Changes to a minibinder against a Rhodococcus DUF6968 protein

The target is a DUF6968 domain-containing protein from Rhodococcus.

Target sequence: MDELPTFIADDIVMARTFDSPNGQVVLEVNTPRPFDAAAPEGDYCCTFRISGNMDAPYDGFGGGVDAVQALLLALAMAHEELRQTSPELTFLGETNLGLPVLNIKPDNAIEAVVSFPAP

Starting binder: SDEEELEKHLKLLEKLIEKLEKEFEERLENFKKKNPNATEEEIEKFVKGFARLMQLKILQFVWPYLERMARKQ

Backbone model:
């Protein structure tokens, strides 16, 4: 497959709604799948869409060696996008959005940290 | 083959970079429209923020490939 993966509107496997003073923002995530359907042993992608109180929807993706890594990296990329474009968003009243946050460690390992707001 | 897999991955990376450059141009233009009185310092902060985002998106795309190739040694 020679094209970047695109969001699939009728394949929403999970979603989360965020609040801002001016309205809601929604993250929708597609089922992880191979980048190239003809090569199912290859890398996986996981596409997502951010929409709502914003000028236009944003479509992105994460990649990984399998479905699990692709999903985790897609959620991390969604976090980075939400922070960059909508820094005032909250989830359950907290600025912590409950998504994985990527840290690049000194030894070049990649760490993803998730914390959950208290009820 | 390894050469075919590398070429395919590089083509996708090129498209990702093109997408990110277009997003940068659009977001910078929109930032200036919404903030017509933005100082040079405010614009620089916006550019640095987006540059970090681009770096993370590129890294997450290339890291699985690099890790897989290193393990083939």
């Amino acid at each position: 497959m020679d094209e970047l993966p695109t969001f699939i509107a009728d394949d929403i496997v999970m979603a989360r709604t965020f609040d801002s003073p001016n309205g809601q923002v929604v993250l929708e995530v597609n089922t992880p799948r191979p980048f190239d359907a003809a090569a199912p042993e290859g890398d996986y992608c996981c596409t997502f869409r951010i929409s709502g109180n914003m000028d236009a929807p944003y479509d992105g993706f994460g990649g990984g060696v399998d479905a699990v890594q692709a999903l985790l990296l897609a959620l991390a990329m969604a976090h980075e996008e939400l922070r960059q474009t909508s820094p005032e968003l909250t989830f359950l009243g907290e600025t912590n959005l409950g998504l994985p946050v990527l840290n690049i460690k000194p030894d070049n390992a990649i760490e993803a940290v998730v914390s959950f707001p208290a009820p | 083959s390894d050469e075919e897999e590398l070429e395919k991955h590089l083509k996708l990376l090129e498209k990702l970079i093109e997408k990110l450059e277009k997003e940068f141009e659009e977001r910078l233009e929109n930032f200036k429209k919404k903030n017509p009185n933005a100082t040079e310092e405010e614009i620089e902060k916006f550019v640095k923020g987006f540059a970090r985002l681009m770096q993370l998106k590129i890294l997450q795309f290339v890291w699985p490939y690099l890790e897989r190739m290193a393990r083939k040694q």

All structures and binding outcomes here are computed predictions, and none has been measured in an experiment.

1. The first round puts arginine in place of Gln60, on the binder's second helix. The glutamine rests against target Gly62, Leu73 and Met77 and hydrogen-bonds to the backbone of target Gly63. This change is predicted to be very harmful, and the starting design remains the running best. No reliable bound structure emerges, but a long, charged side chain probably fits poorly among those nonpolar groups.

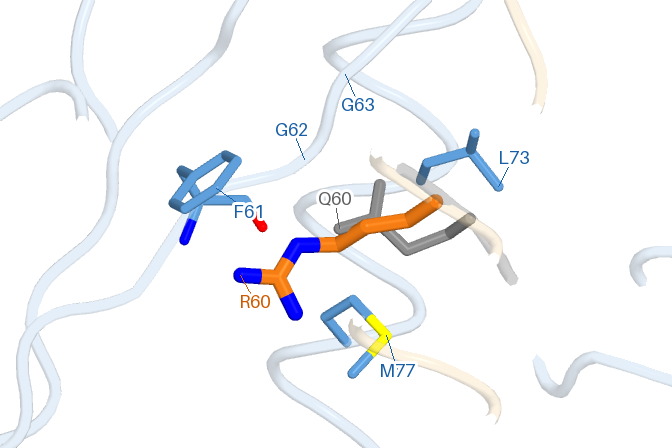
Arginine (orange) in place of Gln60 (gray), with target residues in blue, including Gly62, Gly63, Leu73 and Met77. Here and below, any dashes link polar atoms that lie close in one sampled model; the text goes by what most predictions agree on, which may be fewer bonds.

2. This round combines tyrosine in place of Leu12, arginine in place of Lys15 and isoleucine in place of Leu56. On the first helix, Leu12 and Lys15 lie against target Asp2, Glu3 and Leu4, with the leucine also reaching Phe35 and the lysine pairing with Glu3. On the second, Leu56 touches target Glu80 and Ile104. The design ranks lower and is dropped. Its placement on the target is uncertain, and no single change can be blamed.

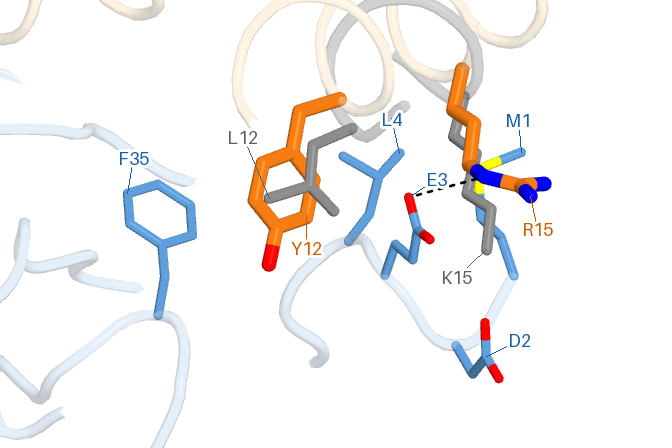
Tyrosine in place of Leu12 and arginine in place of Lys15, near target Asp2, Glu3, Leu4 and Phe35.

3. Next comes methionine in place of Gln60, the residue bonded to the backbone of target Gly63. It is predicted to be harmless, though without a gain it is not kept. Methionine gives up the hydrogen bond and nestles among target Leu73, Met77, Leu102 and Ile110, while binder Lys15 loses its packing against target Glu3. Nonpolar contact seems able to substitute for the bond, which suggests that arginine's trouble is its charge or size.

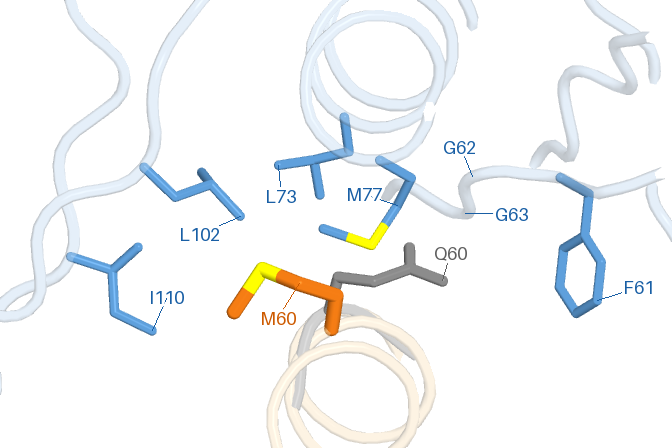
Methionine in place of Gln60, with target Leu73, Met77, Leu102 and Ile110.

4. The changes are leucine in place of Lys19, tyrosine in place of Phe46 and glutamate in place of Leu59. Lys19 touches target Leu4 and bonds to the backbone of target Asp59, Phe46 grazes target Gln84, and Leu59 lies against target Ile104 and Ile110. Together they are predicted to be harmful and are discarded. The complex cannot be modelled with confidence. A charge beside the isoleucines is a plausible cause, but it is not tested alone.

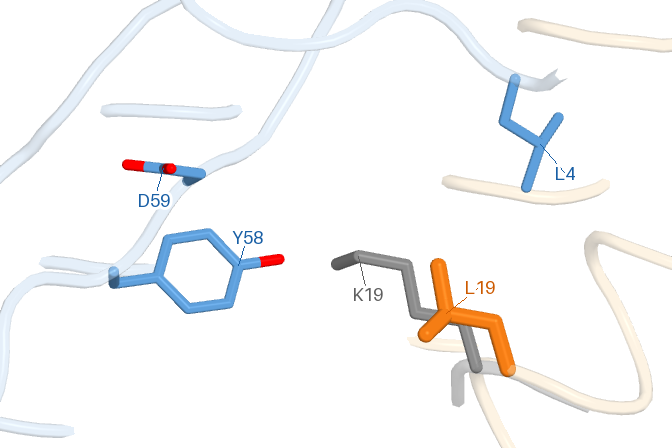
Leucine in place of Lys19, near target Leu4, Tyr58 and Asp59.

5. Here the only change is glutamine in place of Lys19, which leans on target Leu4 and bonds to the Asp59 backbone. The ranking holds level, so the lysine stays. Glutamine merely brushes Leu4. Binder Leu12 also loses contact with that residue, while binder Leu56 picks up target Met77. The lysine's hydrogen bond appears to be dispensable.

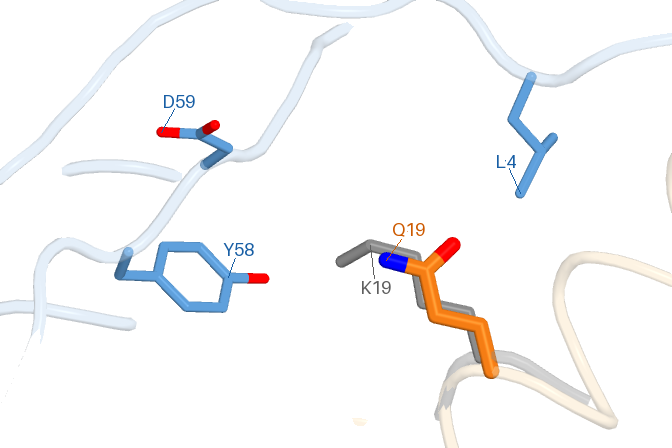
Glutamine in place of Lys19, beside target Leu4, Tyr58 and Asp59.

6. This round tries valine in place of Leu56, whose side chain meets target Glu80 and Ile104. The change is predicted to be harmless, and the running best stays as it is. Valine trades those neighbors for target Met77, and the new nonpolar contact may offset what the shorter side chain gives up.

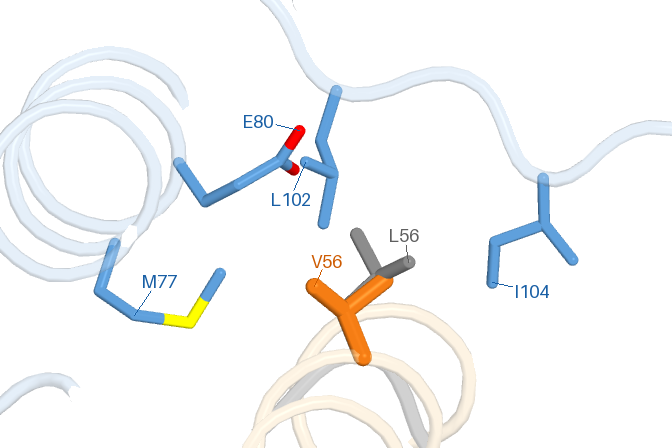
Valine in place of Leu56, with target Met77, Glu80 and Ile104.

7. Toward the end of the second helix, the binder gets glutamine in place of Glu67, which only skims target Gln69. This ranks higher and becomes the running best. Gln67 hydrogen-bonds to Gln69, and neighboring binder Arg68 gains a bond to the backbone of target Val65. An amide can both donate and accept hydrogen bonds, and shedding a negative charge probably also suits this acidic target.

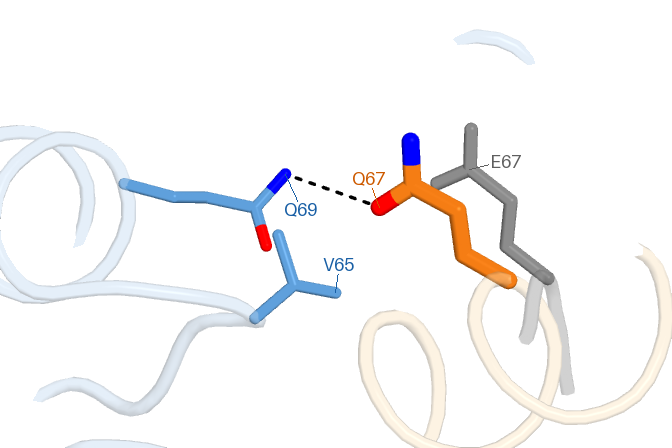
Glutamine in place of Glu67, beside target Val65 and Gln69.

8. The change is leucine in place of Pro64, a second-helix residue that sits against target Gly64 and Val65. It is predicted to be harmful, so proline is retained. Leucine keeps those contacts and adds target Phe35, Asp43 and Gly63, and binder Arg71 reaches Val65. However, binder Lys57 loses target Met77, and Arg68 loses its new backbone bond. The extra bulk may shift the helix, a reminder that touching more of the target need not improve a design.

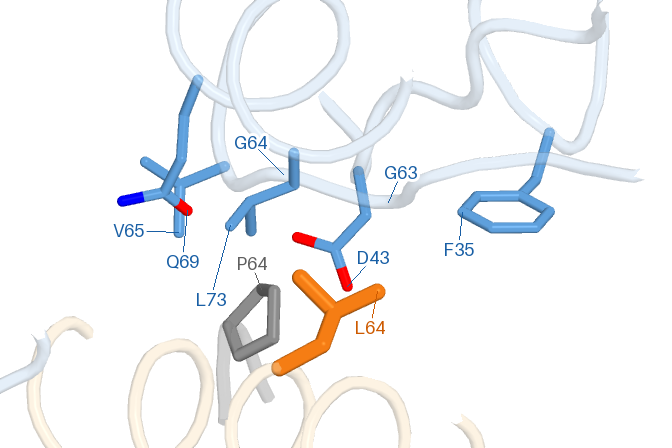
Leucine in place of Pro64, among target Phe35, Asp43, Gly63, Gly64 and Val65.

9. This round brings glutamate in place of Lys15, methionine in place of Leu53 and tryptophan in place of binder Phe61. Lys15 pairs with target Glu3 and bonds to the Asp2 backbone, Leu53 rests on target Glu80 and Gln84, and binder Phe61 meets the target's Phe35 and Phe61. The design ranks far lower and is set aside, with no dependable binding geometry. Charge repulsion near Glu3 and crowding of the aromatic cluster are both possible, and this round cannot separate them.

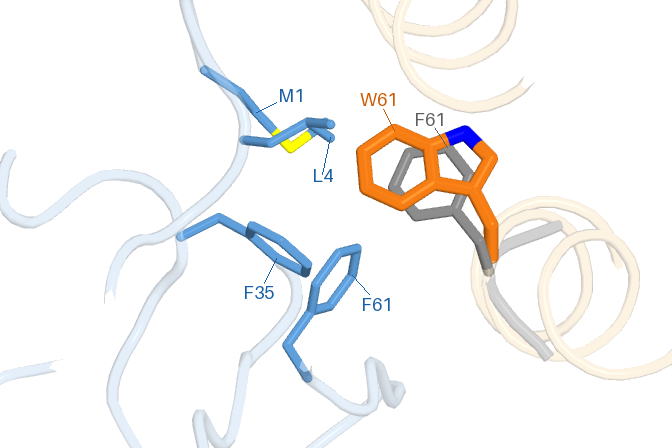
Tryptophan in place of binder Phe61, near target Leu4, Phe35 and Phe61.

10. Now the binder has arginine in place of Lys11, serine in place of Phe50 and arginine in place of Trp63. Lys11 has no lasting target contact, Phe50 just reaches target Gln84, and Trp63 lies on target Ile110. The combination is predicted to be helpful, and all three changes carry forward. Arg11 forms a salt bridge with target Asp2, Ser50 hydrogen-bonds to Gln84, and Arg63 bonds to the backbone of target Asn108 while still covering Ile110. Binder Leu56 gains target Met77, though Arg68 loses its bond to target Val65. Each new side chain finds a polar partner, which likely explains the gain, but the credit belongs to the group.

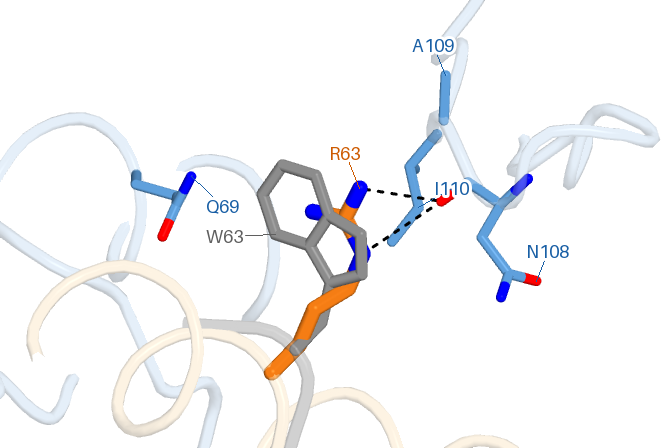
Arginine in place of Trp63, with target Asn108, Ala109 and Ile110.

11. On the first helix, the round tests glutamine in place of Arg27, which lies against target Tyr58 and forms a salt bridge with Glu81. The design ranks higher and takes over as the running best. Gln27 hydrogen-bonds to Glu81 and touches target Thr85. Binder Glu23 now bonds to Tyr58, and binder Phe46 engages target Gln84 through both packing and its backbone, although binder Lys34 loses its salt bridge to target Asp55. The shorter side chain may let this end of the binder settle more snugly.

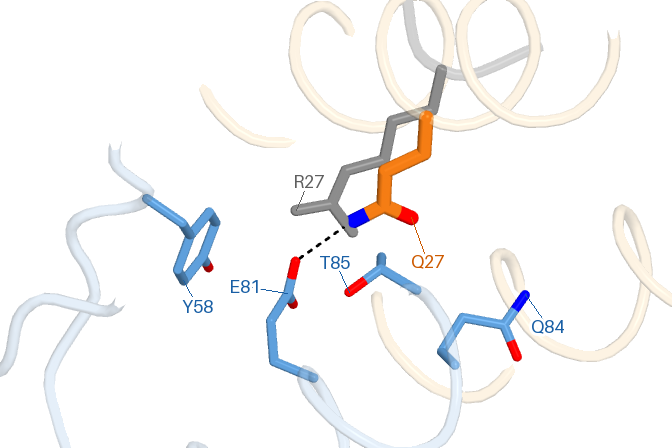
Glutamine in place of Arg27, near target Tyr58, Glu81, Gln84 and Thr85.

12. The change is isoleucine in place of Leu56, this time alone. The leucine now contacts target Met77, Glu80 and Ile104. Despite the chemical similarity, the swap is predicted to be very harmful and is rejected. There is no trustworthy bound structure to explain why. Branching near the backbone cannot be the whole answer, since valine shares it and is tolerated in round 6, albeit in an earlier design. Isoleucine's particular shape may be what fits badly.

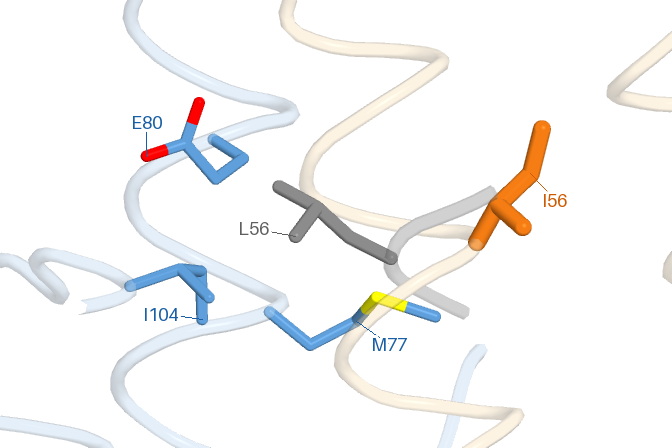
Isoleucine in place of Leu56, with target Met77, Glu80 and Ile104.

13. This round joins asparagine in place of Lys8, aspartate in place of Asn30 and leucine in place of Pro64. Lys8 makes a salt bridge with target Asp36, Asn30 lightly touches target Asp55, and Pro64 rests on target Gly64 and Val65. The result ranks lower and is not kept. Asn8 loses the bridge, Asp30 sets a negative charge near Asp55, and Leu64 spreads toward target Phe35 and Asp43 but leaves Val65. Binder Gln60 and Tyr65 also lose backbone hydrogen bonds with the target. Poorer charge matching could contribute, as could the leucine.

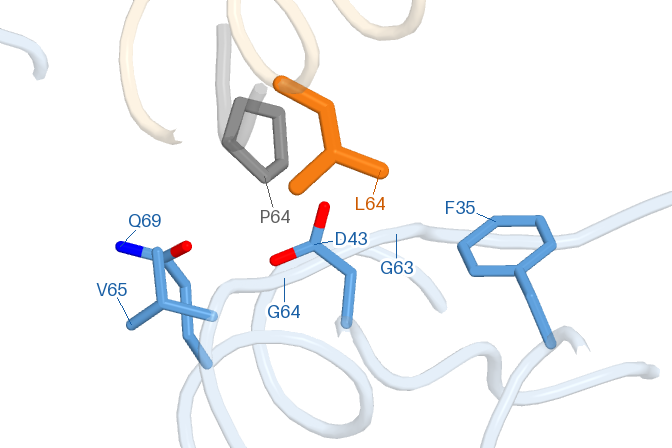
Leucine in place of Pro64, near target Phe35, Asp43, Gly63 and Gly64.

14. Early in the first helix goes phenylalanine in place of Leu6, a residue with no persistent target contact. The prediction is that this is harmless, and the running best is unchanged. The ring makes no steady contact either, which probably explains why it matters so little.

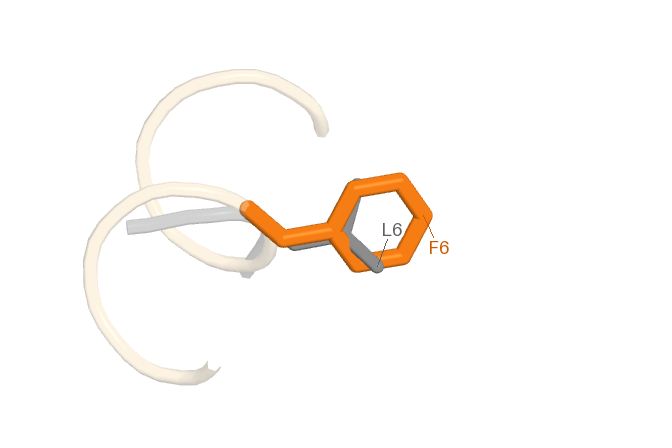
Phenylalanine in place of Leu6, with no target residue close enough to show.

15. The second helix receives leucine in place of Gly49, which has only a glancing contact with target Gln84. This design ranks much lower, and glycine stays. Leucine hardly touches Gln84 either, while binder Phe46 loses its backbone bond to that residue and binder Gln27 loses target Thr85. The added side chain may disturb the close approach gained in round 11, though these contacts only partly explain so large a drop.

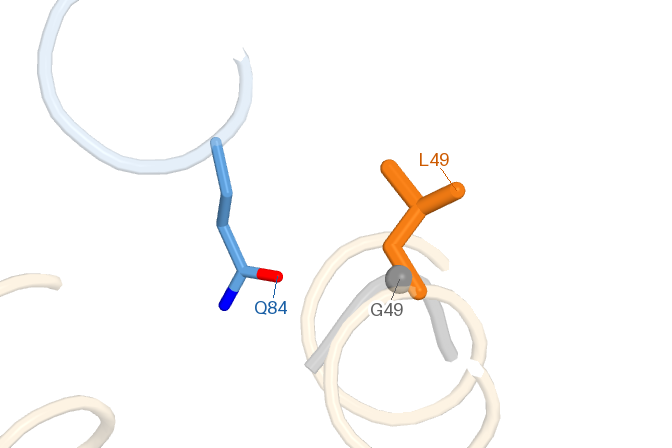
Leucine in place of Gly49, beside target Gln84.

16. This round uses lysine in place of Glu21, a first-helix residue with no steady partner on the target. The ranking is essentially unchanged, and the lysine is not adopted. It finds no partner either, so added positive charge seems to do little away from the interface.

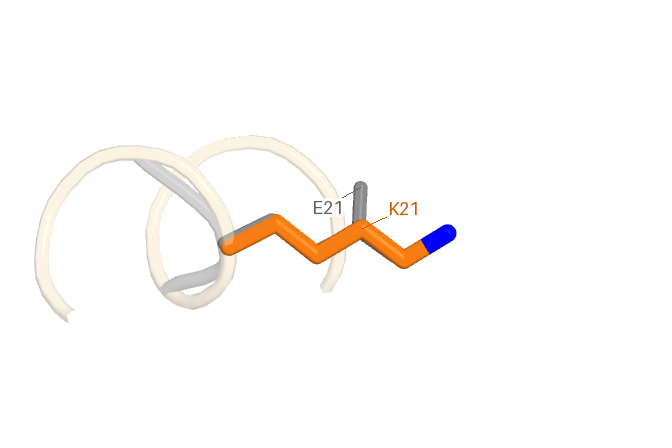
Lysine in place of Glu21, with no target residue near enough to be drawn.

17. The second helix takes alanine in place of Leu59, leucine in place of Gln60 and leucine in place of Pro64. Leu59 touches target Ile104, and Pro64 touches target Gly64 and Val65. Gln60 bonds to the backbone of target Phe61 and Gly63 and rests on Gly62 and Met77. The set is predicted to be harmless but is not carried forward. Ala59 loses contact, Leu60 keeps only Met77, and Leu64 adds target Phe35, Asp43 and Gly63. The wider packing at position 64 may balance the losses, so its cost in round 8 seems to depend on context.

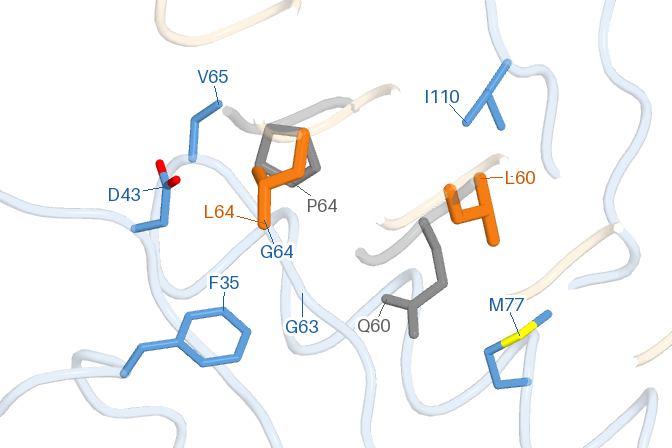
Leucines in place of Gln60 and Pro64, with target Phe35, Asp43, Val65 and Met77.

18. The changes are lysine in place of Glu21, aspartate in place of Glu23 and leucine in place of Pro64. Glu21 has no steady contact, Glu23 bonds to target Tyr58 but sits near the like-charged Glu81, and Pro64 meets target Gly64 and Val65. The design ranks about level, so none is kept. Lys21 remains unpaired, Asp23 still touches Tyr58 but loses both the bond and the close approach to Glu81, and Leu64 again spreads out. Binder Leu12 and Gln60 each lose some contact. Gains and losses may simply cancel.

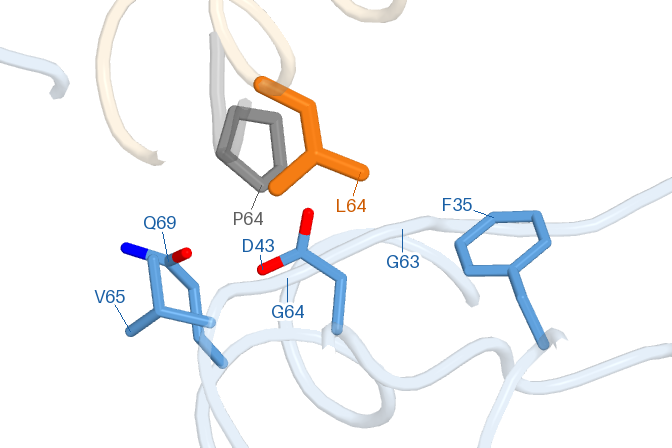
Leucine in place of Pro64, with target Phe35, Asp43, Gly64 and Val65.

The best design overall comes from round 11. It carries Arg11, Gln27, Ser50, Arg63 and Gln67, ranks far higher than the start, and has a confidently predicted interface.

Final binder: SDEEELEKHLRLLEKLIEKLEKEFEEQLENFKKKNPNATEEEIEKFVKGSARLMQLKILQFVRPYLQRMARKQ

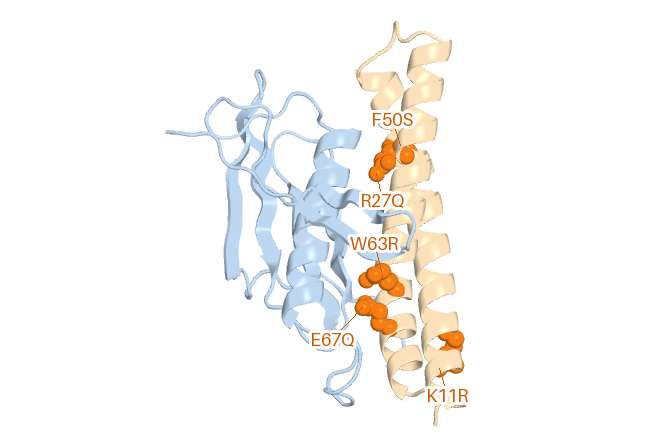
The final complex, with the target in pale blue, the binder in pale orange and the side chains that differ from the start as orange spheres.

For this target, the predictions favor a closely fitted, uncharged center. Binder Leu12, Leu16 and Phe61 cover the patch formed by target Leu4, Phe35 and Phe61, while binder Leu56 and Gln60 meet target Met77. Position 56 tolerates valine but not isoleucine. Position 60 accepts glutamine or methionine, and leucine in one combination, but not arginine. Glycine is favored over leucine at 49, and leucine at 64 never outranks proline.

Around that center, the favored designs pair binder Lys8, Arg11, Arg52, Lys57 and Arg68 with target Asp36, Asp2, Glu80, Glu81 and Asp43, respectively. Glutamines at binder positions 27 and 67 have the clearest support, since each is predicted to help alone, while Ser50 and Arg63 are supported only together with Arg11. The things to avoid are charge in the nonpolar center, bulk at position 49 and, more tentatively, new acidic side chains facing the target's own.